Designing a nanobody against a Brix domain-containing protein

The target, a Brix domain-containing protein from a Micrarchaeota archaeon: MITTSRYPSAKTRELAKRIAGKLRTFYVARGKKTIDGIAGHARKKGESEIIVIEEKDGIPEFASAIEVSETGKWKWARRTPVSEYAV

The starting nanobody, numbered sequentially along its chain: QVQLQESGGGLVQAGGSLRLSCAASGTTGFILFSGWYRQAPGKERELVAGIYFGGRINYADSVKGRFTISRDNAKNTVYLQMNSLKPEDTAVYYCAVEYVRLSHPYPTINYWGQGTQVTVSS

Predicted starting complex, target first:
């Protein structure tokens, strides 16, 4: 499952949608959802990993992974600059 | 460069167990798929087990209920637990990882391990 930080720029939202398409998973609009809410949604869909596309000043900067357990507990995992995936 | 290091192959008696490991090193993109293929002498390479992004798993019918694939994302490692081994499981087992490239004109790139021999004696 792919989502964004809250209040994403159009550029960040479009990148997240592209990543979801390439990974053959789905994009979820962040809106006002909490991380608990997003993790619950991922669990209902049977997905154990969430990528959150984060931005600085409207520019996508990091991809932060969340691991979701079968019980719906979650933790932050690897955080990676989006530039590492561009090459 | 991405490198895949396979380990855990060997000789085992029928009914035995082995655990294969595949550790990825180097700069990596988003992983679409990681998994195991096998090729017996004179046969085509076949998919054994794979994990897609999000955790969906696929098994070949011939190994369902006997083999279990798992992944440790923190270690960039995929495992294949092989139980109740049969002589027909004898093959070279290859790890494969399919990466997504965000800015590259080709949508994906595949990396393969060198293979590890699994031999199951009757």

Every structure and binding effect here comes from computation rather than measurement.

1. We begin with F30L in the nanobody's CDR1, where phenylalanine lies against the target's Ile19, Leu23, Ile51, Ala63 and Tyr85. The predicted effect is positive, so this becomes the incumbent, our best design so far. Leucine keeps target Ile19, Leu23 and Tyr85 but gives up the others. It still suits this greasy surface, though the contacts do not explain the gain.

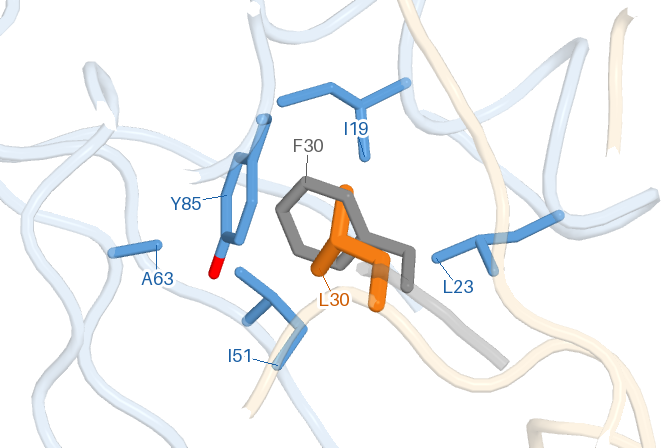
F30L, with the old side chain in gray, the new in orange, and target Ile19, Leu23, Ile51, Ala63 and Tyr85 in blue. Only one of the repeated predictions is pictured each time, with dashes for its possible hydrogen bonds; the description keeps to bonds found in a majority of the models.

2. Next comes L32I, at a CDR1 leucine resting on the target's Leu23 and Arg24. The mutation is predicted to diminish binding sharply, and we keep leucine. Isoleucine retains only target Leu23. The two side chains are equally large, so shape is the likely issue: isoleucine branches nearer the backbone.

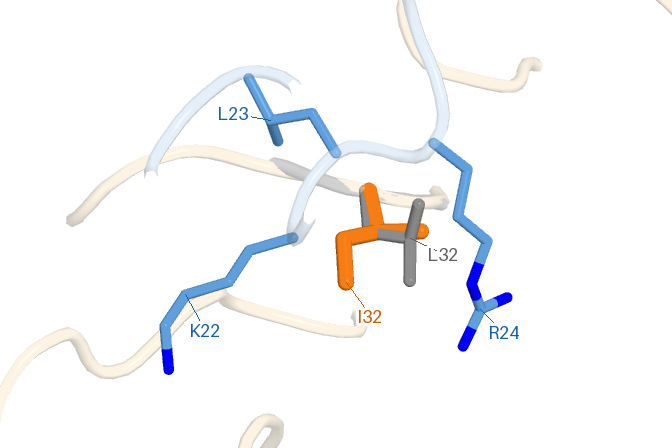
L32I beside target Lys22, Leu23 and Arg24.

3. G29K replaces a CDR1 glycine that only grazes the target's Tyr85. The predicted effect is negative, and the incumbent stays. Lysine lies against target Glu84, while the binder's Leu30 trades target Ile19 and Leu23 for Ile51. The new contact may not repay that disturbance next door.

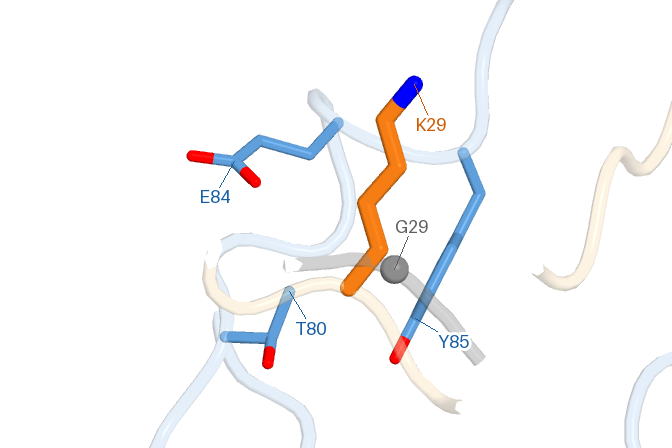
G29K with target Thr80, Glu84 and Tyr85.

4. This step combines T28I, G29M, Y99R and Y106L. Binder Thr28 touches and hydrogen-bonds to target Arg78, Gly29 skims target Tyr85, and neither CDR3 tyrosine has a steady contact. Together they are predicted to boost binding, and all four go forward. Met29 reaches the target's Ile51, Ala63 and Ala65 and makes a backbone hydrogen bond to Tyr85. Binder Arg99 leans on that tyrosine and bonds to the backbone of target Val87. Ile28 still touches target Arg78, while Leu106 finds no lasting partner. The broader interface probably helps, but we cannot apportion the credit.

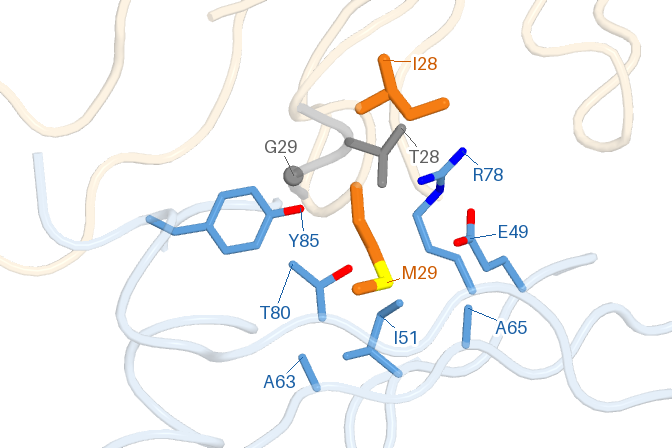
G29M and T28I, with the old binder laid onto the new pose, near target Ile51, Ala63, Ala65, Arg78 and Tyr85.

5. Now R99I changes the arginine that meets target Tyr85 and the backbone of Val87. Here the predicted effect is strongly negative, so arginine remains. Isoleucine makes no steady contact, and binder Met29 loses target Ala63 and Ala65. Arginine's reach and hydrogen-bond donors seem to help secure the target's C-terminal end.

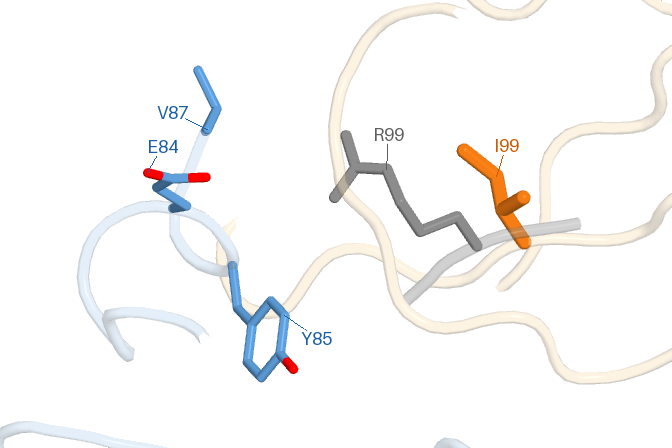
R99I near target Glu84, Tyr85 and Val87.

6. L102Y alters a CDR3 leucine that contacts the target's Leu15, Ile19, Val82 and Tyr85, with a backbone-to-backbone hydrogen bond to Tyr85. It is predicted to diminish binding and is dropped. Tyrosine adds target Arg18 and Ala86 but loses Val82, and binder Arg101 loses its backbone bond to target Lys22. The ring may fit this hydrophobic spot less well.

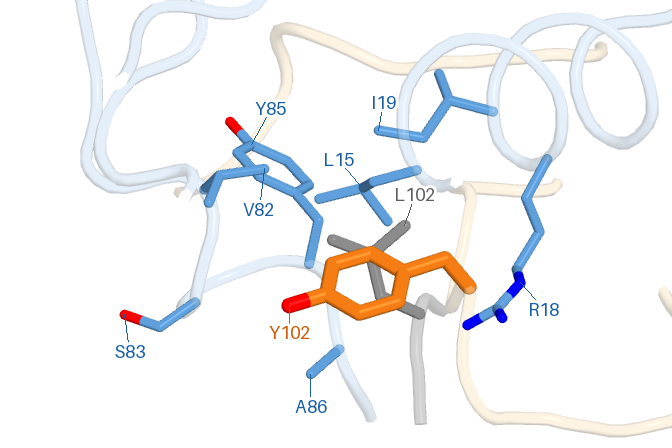
L102Y among target Leu15, Arg18, Ile19, Val82, Tyr85 and Ala86.

7. Take L32E, Y52D, L102Y and P107D together. The binder's Leu32 sits on target Leu23 and Arg24, and Leu102 on the patch around Ile19. Binder Tyr52 and Pro107 just brush target Arg24 and Lys22, respectively. The predicted effect is very negative, and the incumbent holds. No reliable pose emerges, so we cannot read new contacts. Putting a charge against target Leu23 may be costly, and Tyr102 was already unfavorable alone.

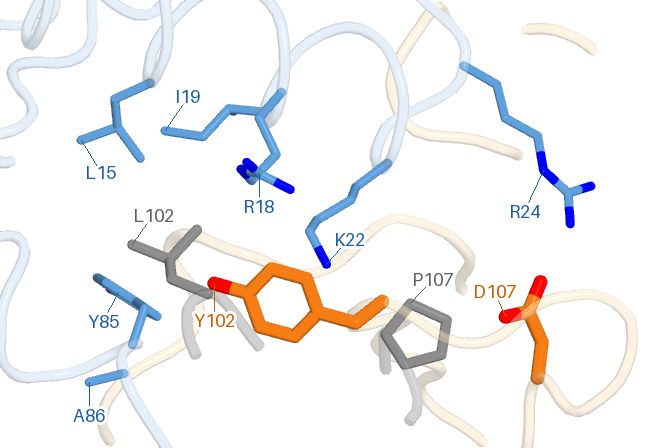
L102Y and P107D, with the variant laid onto the earlier pose, near target Arg18, Ile19, Lys22 and Tyr85.

8. We turn to L30F with F53Y. Binder Leu30 now touches target Ile51 and Tyr85, while Phe53 in CDR2 covers target Ile2, Leu23, Thr25, Glu49 and Ile51. The pair is predicted to boost binding and gives us a new incumbent. Phe30 spans the target's Ile19, Leu23, Ile51, Ile53, Ala63 and Tyr85, and Tyr53 keeps all the old partners except Ile2. Fuller packing is a plausible reason, though neither mutation is isolated. Since leucine won in step 1, the preference at position 30 may depend on its neighbors.

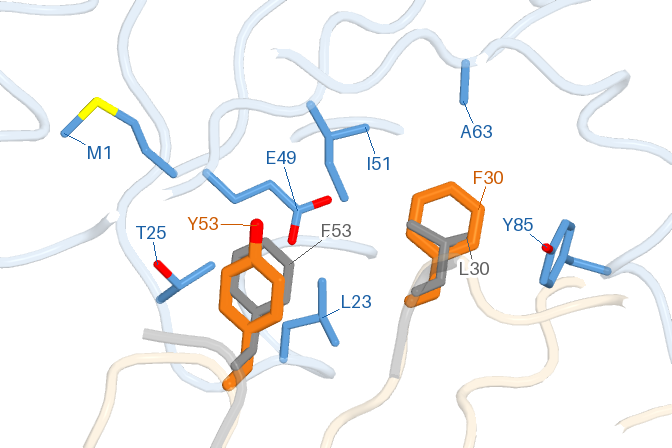
F53Y and L30F with target Leu23, Thr25, Glu49, Ile51, Ala63 and Tyr85.

9. Consider T27A and R101W. Binder Thr27 rests on target Tyr85, and Arg101 touches target Val87 and makes a backbone hydrogen bond to Lys22. The predicted effect is neutral, so we keep the incumbent. Both packing contacts survive. Binder Leu106 takes over bonding to target Lys22, while CDR3 loses its backbone bonds to Ala86. Gains and losses may simply cancel.

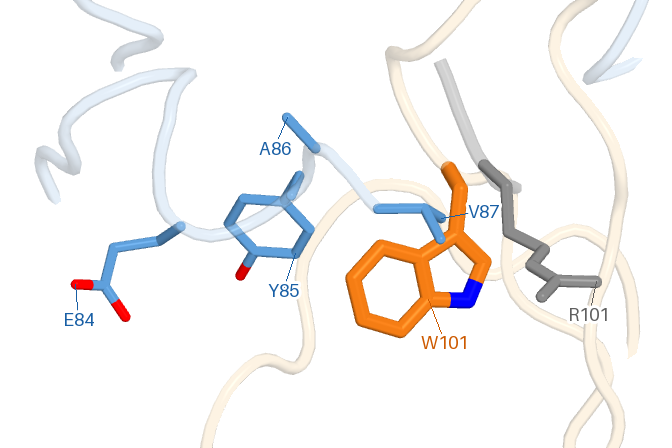
R101W beside target Glu84, Tyr85, Ala86 and Val87.

10. The next step pairs Y52N with L102F. Binder Tyr52 hardly reaches target Arg24, whereas Leu102 nestles against target Ile19, Val82 and Tyr85 and pairs with the backbone of Tyr85 and Ala86. This is predicted to diminish binding greatly, and both are discarded. Asn52 has no steady partner. Phe102 touches more of the target but loses the Ala86 bond, and binder Ile28 loses its bond to target Tyr85. Again a ring at 102 may fit poorly, though Asn52 could share the blame.

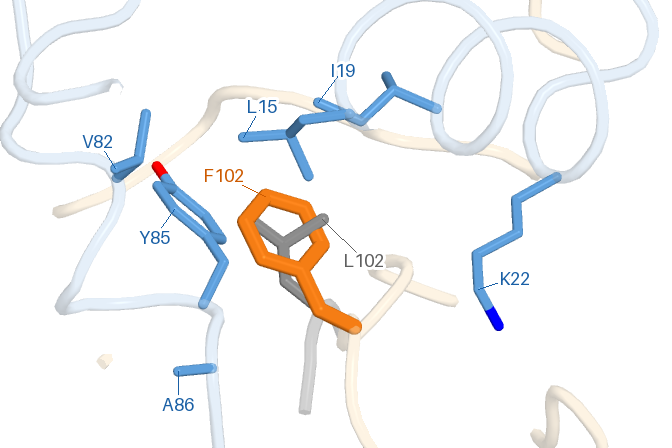
L102F among target Leu15, Ile19, Val82, Tyr85 and Ala86.

11. M29I comes with Y53V. Binder Met29 now stretches across target Ile51, Ala63, Ala65, Arg78, Thr80 and Tyr85, and Tyr53 across target Leu23, Thr25, Glu49 and Ile51. We get a large negative predicted effect and keep neither. Ile29 holds only target Ile51 and Tyr85, and Val53 only Leu23. These shorter, branched side chains probably lack the reach.

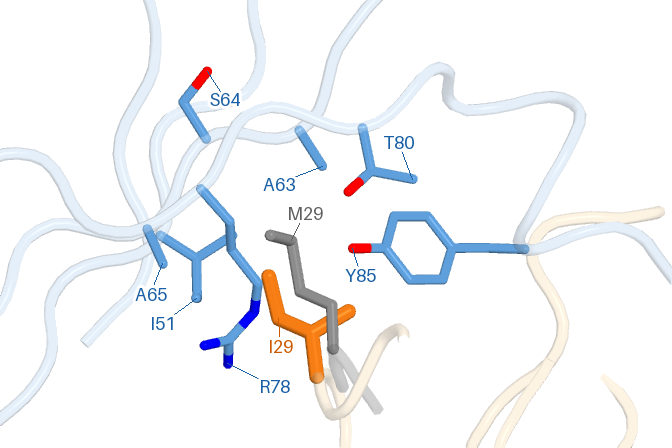
M29I with target Ile51, Ala63, Ala65, Arg78, Thr80 and Tyr85.

12. Here we have I28N, Y53V, R101Y and S103R. The binder's Ile28, Arg101 and Ser103 make backbone hydrogen bonds to target Tyr85, Lys22 and Ala86, respectively, and Tyr53 covers the patch around Leu23. The set is predicted to diminish binding substantially and is put aside. Asn28 only grazes target Arg78, and Val53 again keeps just Leu23. Tyr101 preserves its contacts, while Arg103 shifts its bond to target Val87. Losing the ring at 53 is one likely contributor.

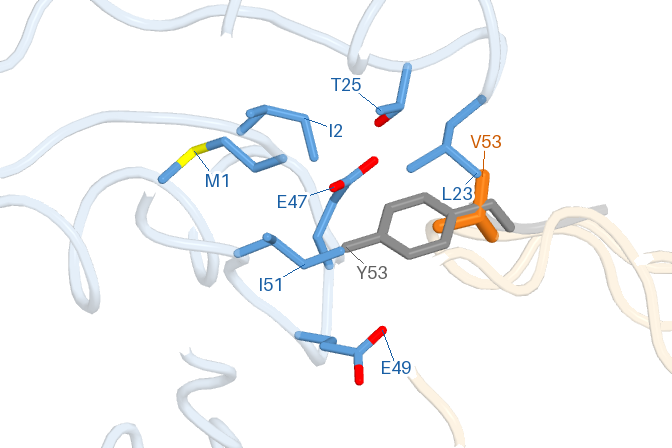
Y53V near target Leu23, Thr25, Glu49 and Ile51.

13. Now take F30I, L32I, Y53F and H104R. Binder Phe30, Leu32 and Tyr53 all meet at target Leu23, and His104 touches target Val87. The incumbent stands, as the predicted effect is strongly negative. Ile30 loses target Ile19, Ile53 and Ala63, and Ile32 loses Arg24. Phe53 regains target Ile2, and Arg104 makes a backbone bond to Lys22. Because L32I was very costly alone, it could account for much of this.

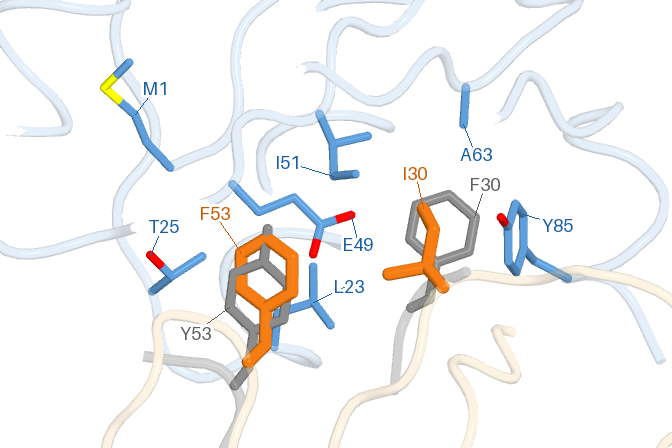
Y53F and F30I with target Leu23, Thr25, Glu49, Ile51, Ala63 and Tyr85.

14. Y53R, on its own, replaces the ring lying over target Leu23, Thr25, Glu49 and Ile51. It is predicted to diminish binding steeply, so tyrosine stays. Arginine forms a salt bridge with target Glu49 and keeps Leu23, but loses Thr25 and Ile51. Apparently the charge pair cannot replace broad, flat packing.

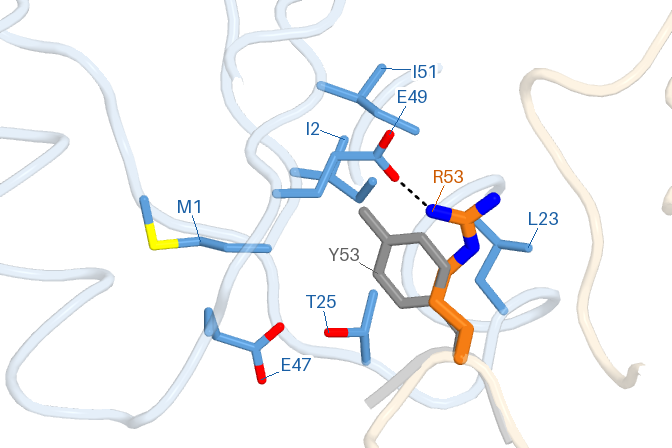
Y53R beside target Leu23, Thr25, Glu49 and Ile51.

15. This step makes I28D, Y53H, G54Q and S103A. Binder Ile28 and Ser103 bond through the backbone to target Tyr85 and Ala86, Tyr53 covers its usual patch, and Gly54 skims target Gly46 and Glu47. The predicted effect is heavily negative, and nothing is kept. The model finds no trustworthy pose. A more polar ring at 53 or crowding at 54 might contribute, but that is conjecture.

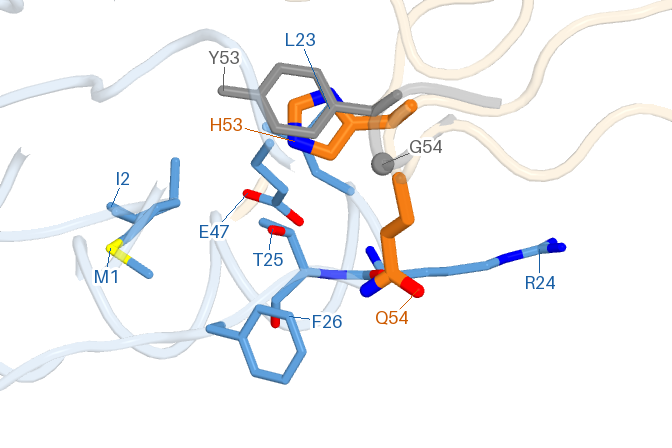
Y53H and G54Q, with the variant laid onto the earlier pose, near target Leu23, Arg24, Thr25 and Glu47.

16. F30Q, L32K, L102T and S103Q arrive together. Binder Phe30, Leu32 and Leu102 between them cover target Ile19, Leu23, Val82 and Tyr85, and Ser103 pairs with target Ala86. They are predicted to diminish binding severely, leaving the incumbent in place. The pose is too uncertain to interpret, but turning these hydrophobic anchors polar probably removes much of the drive to associate.

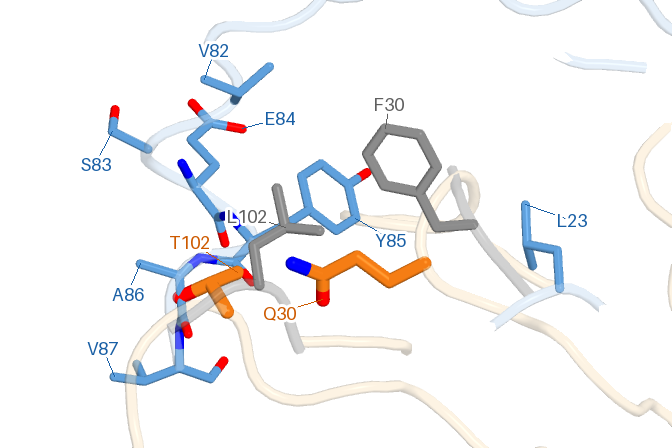
L102T and F30Q, with the variant laid onto the earlier pose, near target Leu23, Val82, Tyr85 and Ala86.

17. F30S exchanges the ring that spans target Ile19, Leu23, Ile51, Ile53, Ala63 and Tyr85. The predicted effect is large and negative, so phenylalanine remains. Of those partners serine keeps only Tyr85, and CDR1 shifts toward target Glu84, forming backbone hydrogen bonds there. These seemingly cannot compensate for vacating the hydrophobic patch.

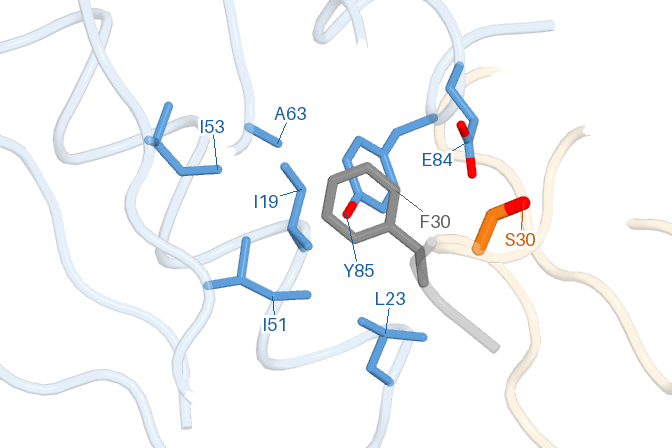
F30S with target Ile19, Leu23, Ile51, Ile53, Ala63, Glu84 and Tyr85.

The best design overall is the incumbent from step 8, carrying T28I, G29M, F53Y, Y99R and Y106L, with Phe30 restored. Its modelled interface is confident, and it is predicted to bind far better than the start.

Its sequence: QVQLQESGGGLVQAGGSLRLSCAASGTIMFILFSGWYRQAPGKERELVAGIYYGGRINYADSVKGRFTISRDNAKNTVYLQMNSLKPEDTAVYYCAVERVRLSHPLPTINYWGQGTQVTVSS

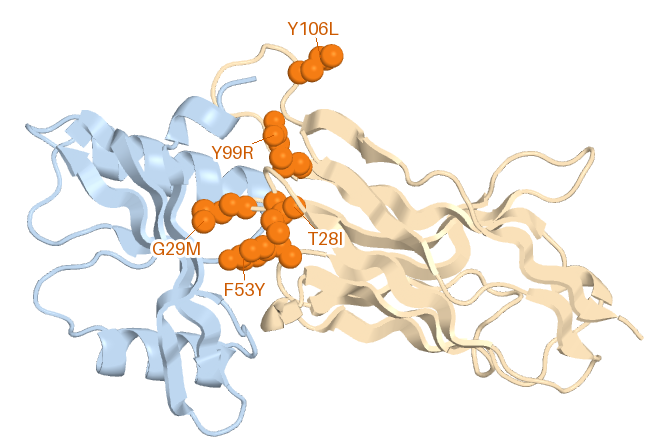
The final complex, with the target in pale blue, the binder in pale orange, and side chains that differ from the start as orange spheres.

So what does this target want? The predictions favor covering the hydrophobic surface formed by its Ile19, Leu23, Ile51, Ala63 and Tyr85. On the binder, that means a long, flexible methionine at 29, phenylalanine or leucine at 30 depending on context, leucine at 32 and 102, and phenylalanine or tyrosine at 53. They also favor holding the target's C-terminal Tyr85, Ala86 and Val87 with backbone hydrogen bonds from CDR1 and CDR3, supported by the binder's Arg99. Binder positions 27 and 101 look more tolerant.

The predictions disfavor isoleucine at 32 or 99, lysine at 29, rings at 102, and small or charged replacements for the hydrophobic anchors. Here, a new salt bridge or hydrogen bond is not expected to pay for giving up well-fitted packing.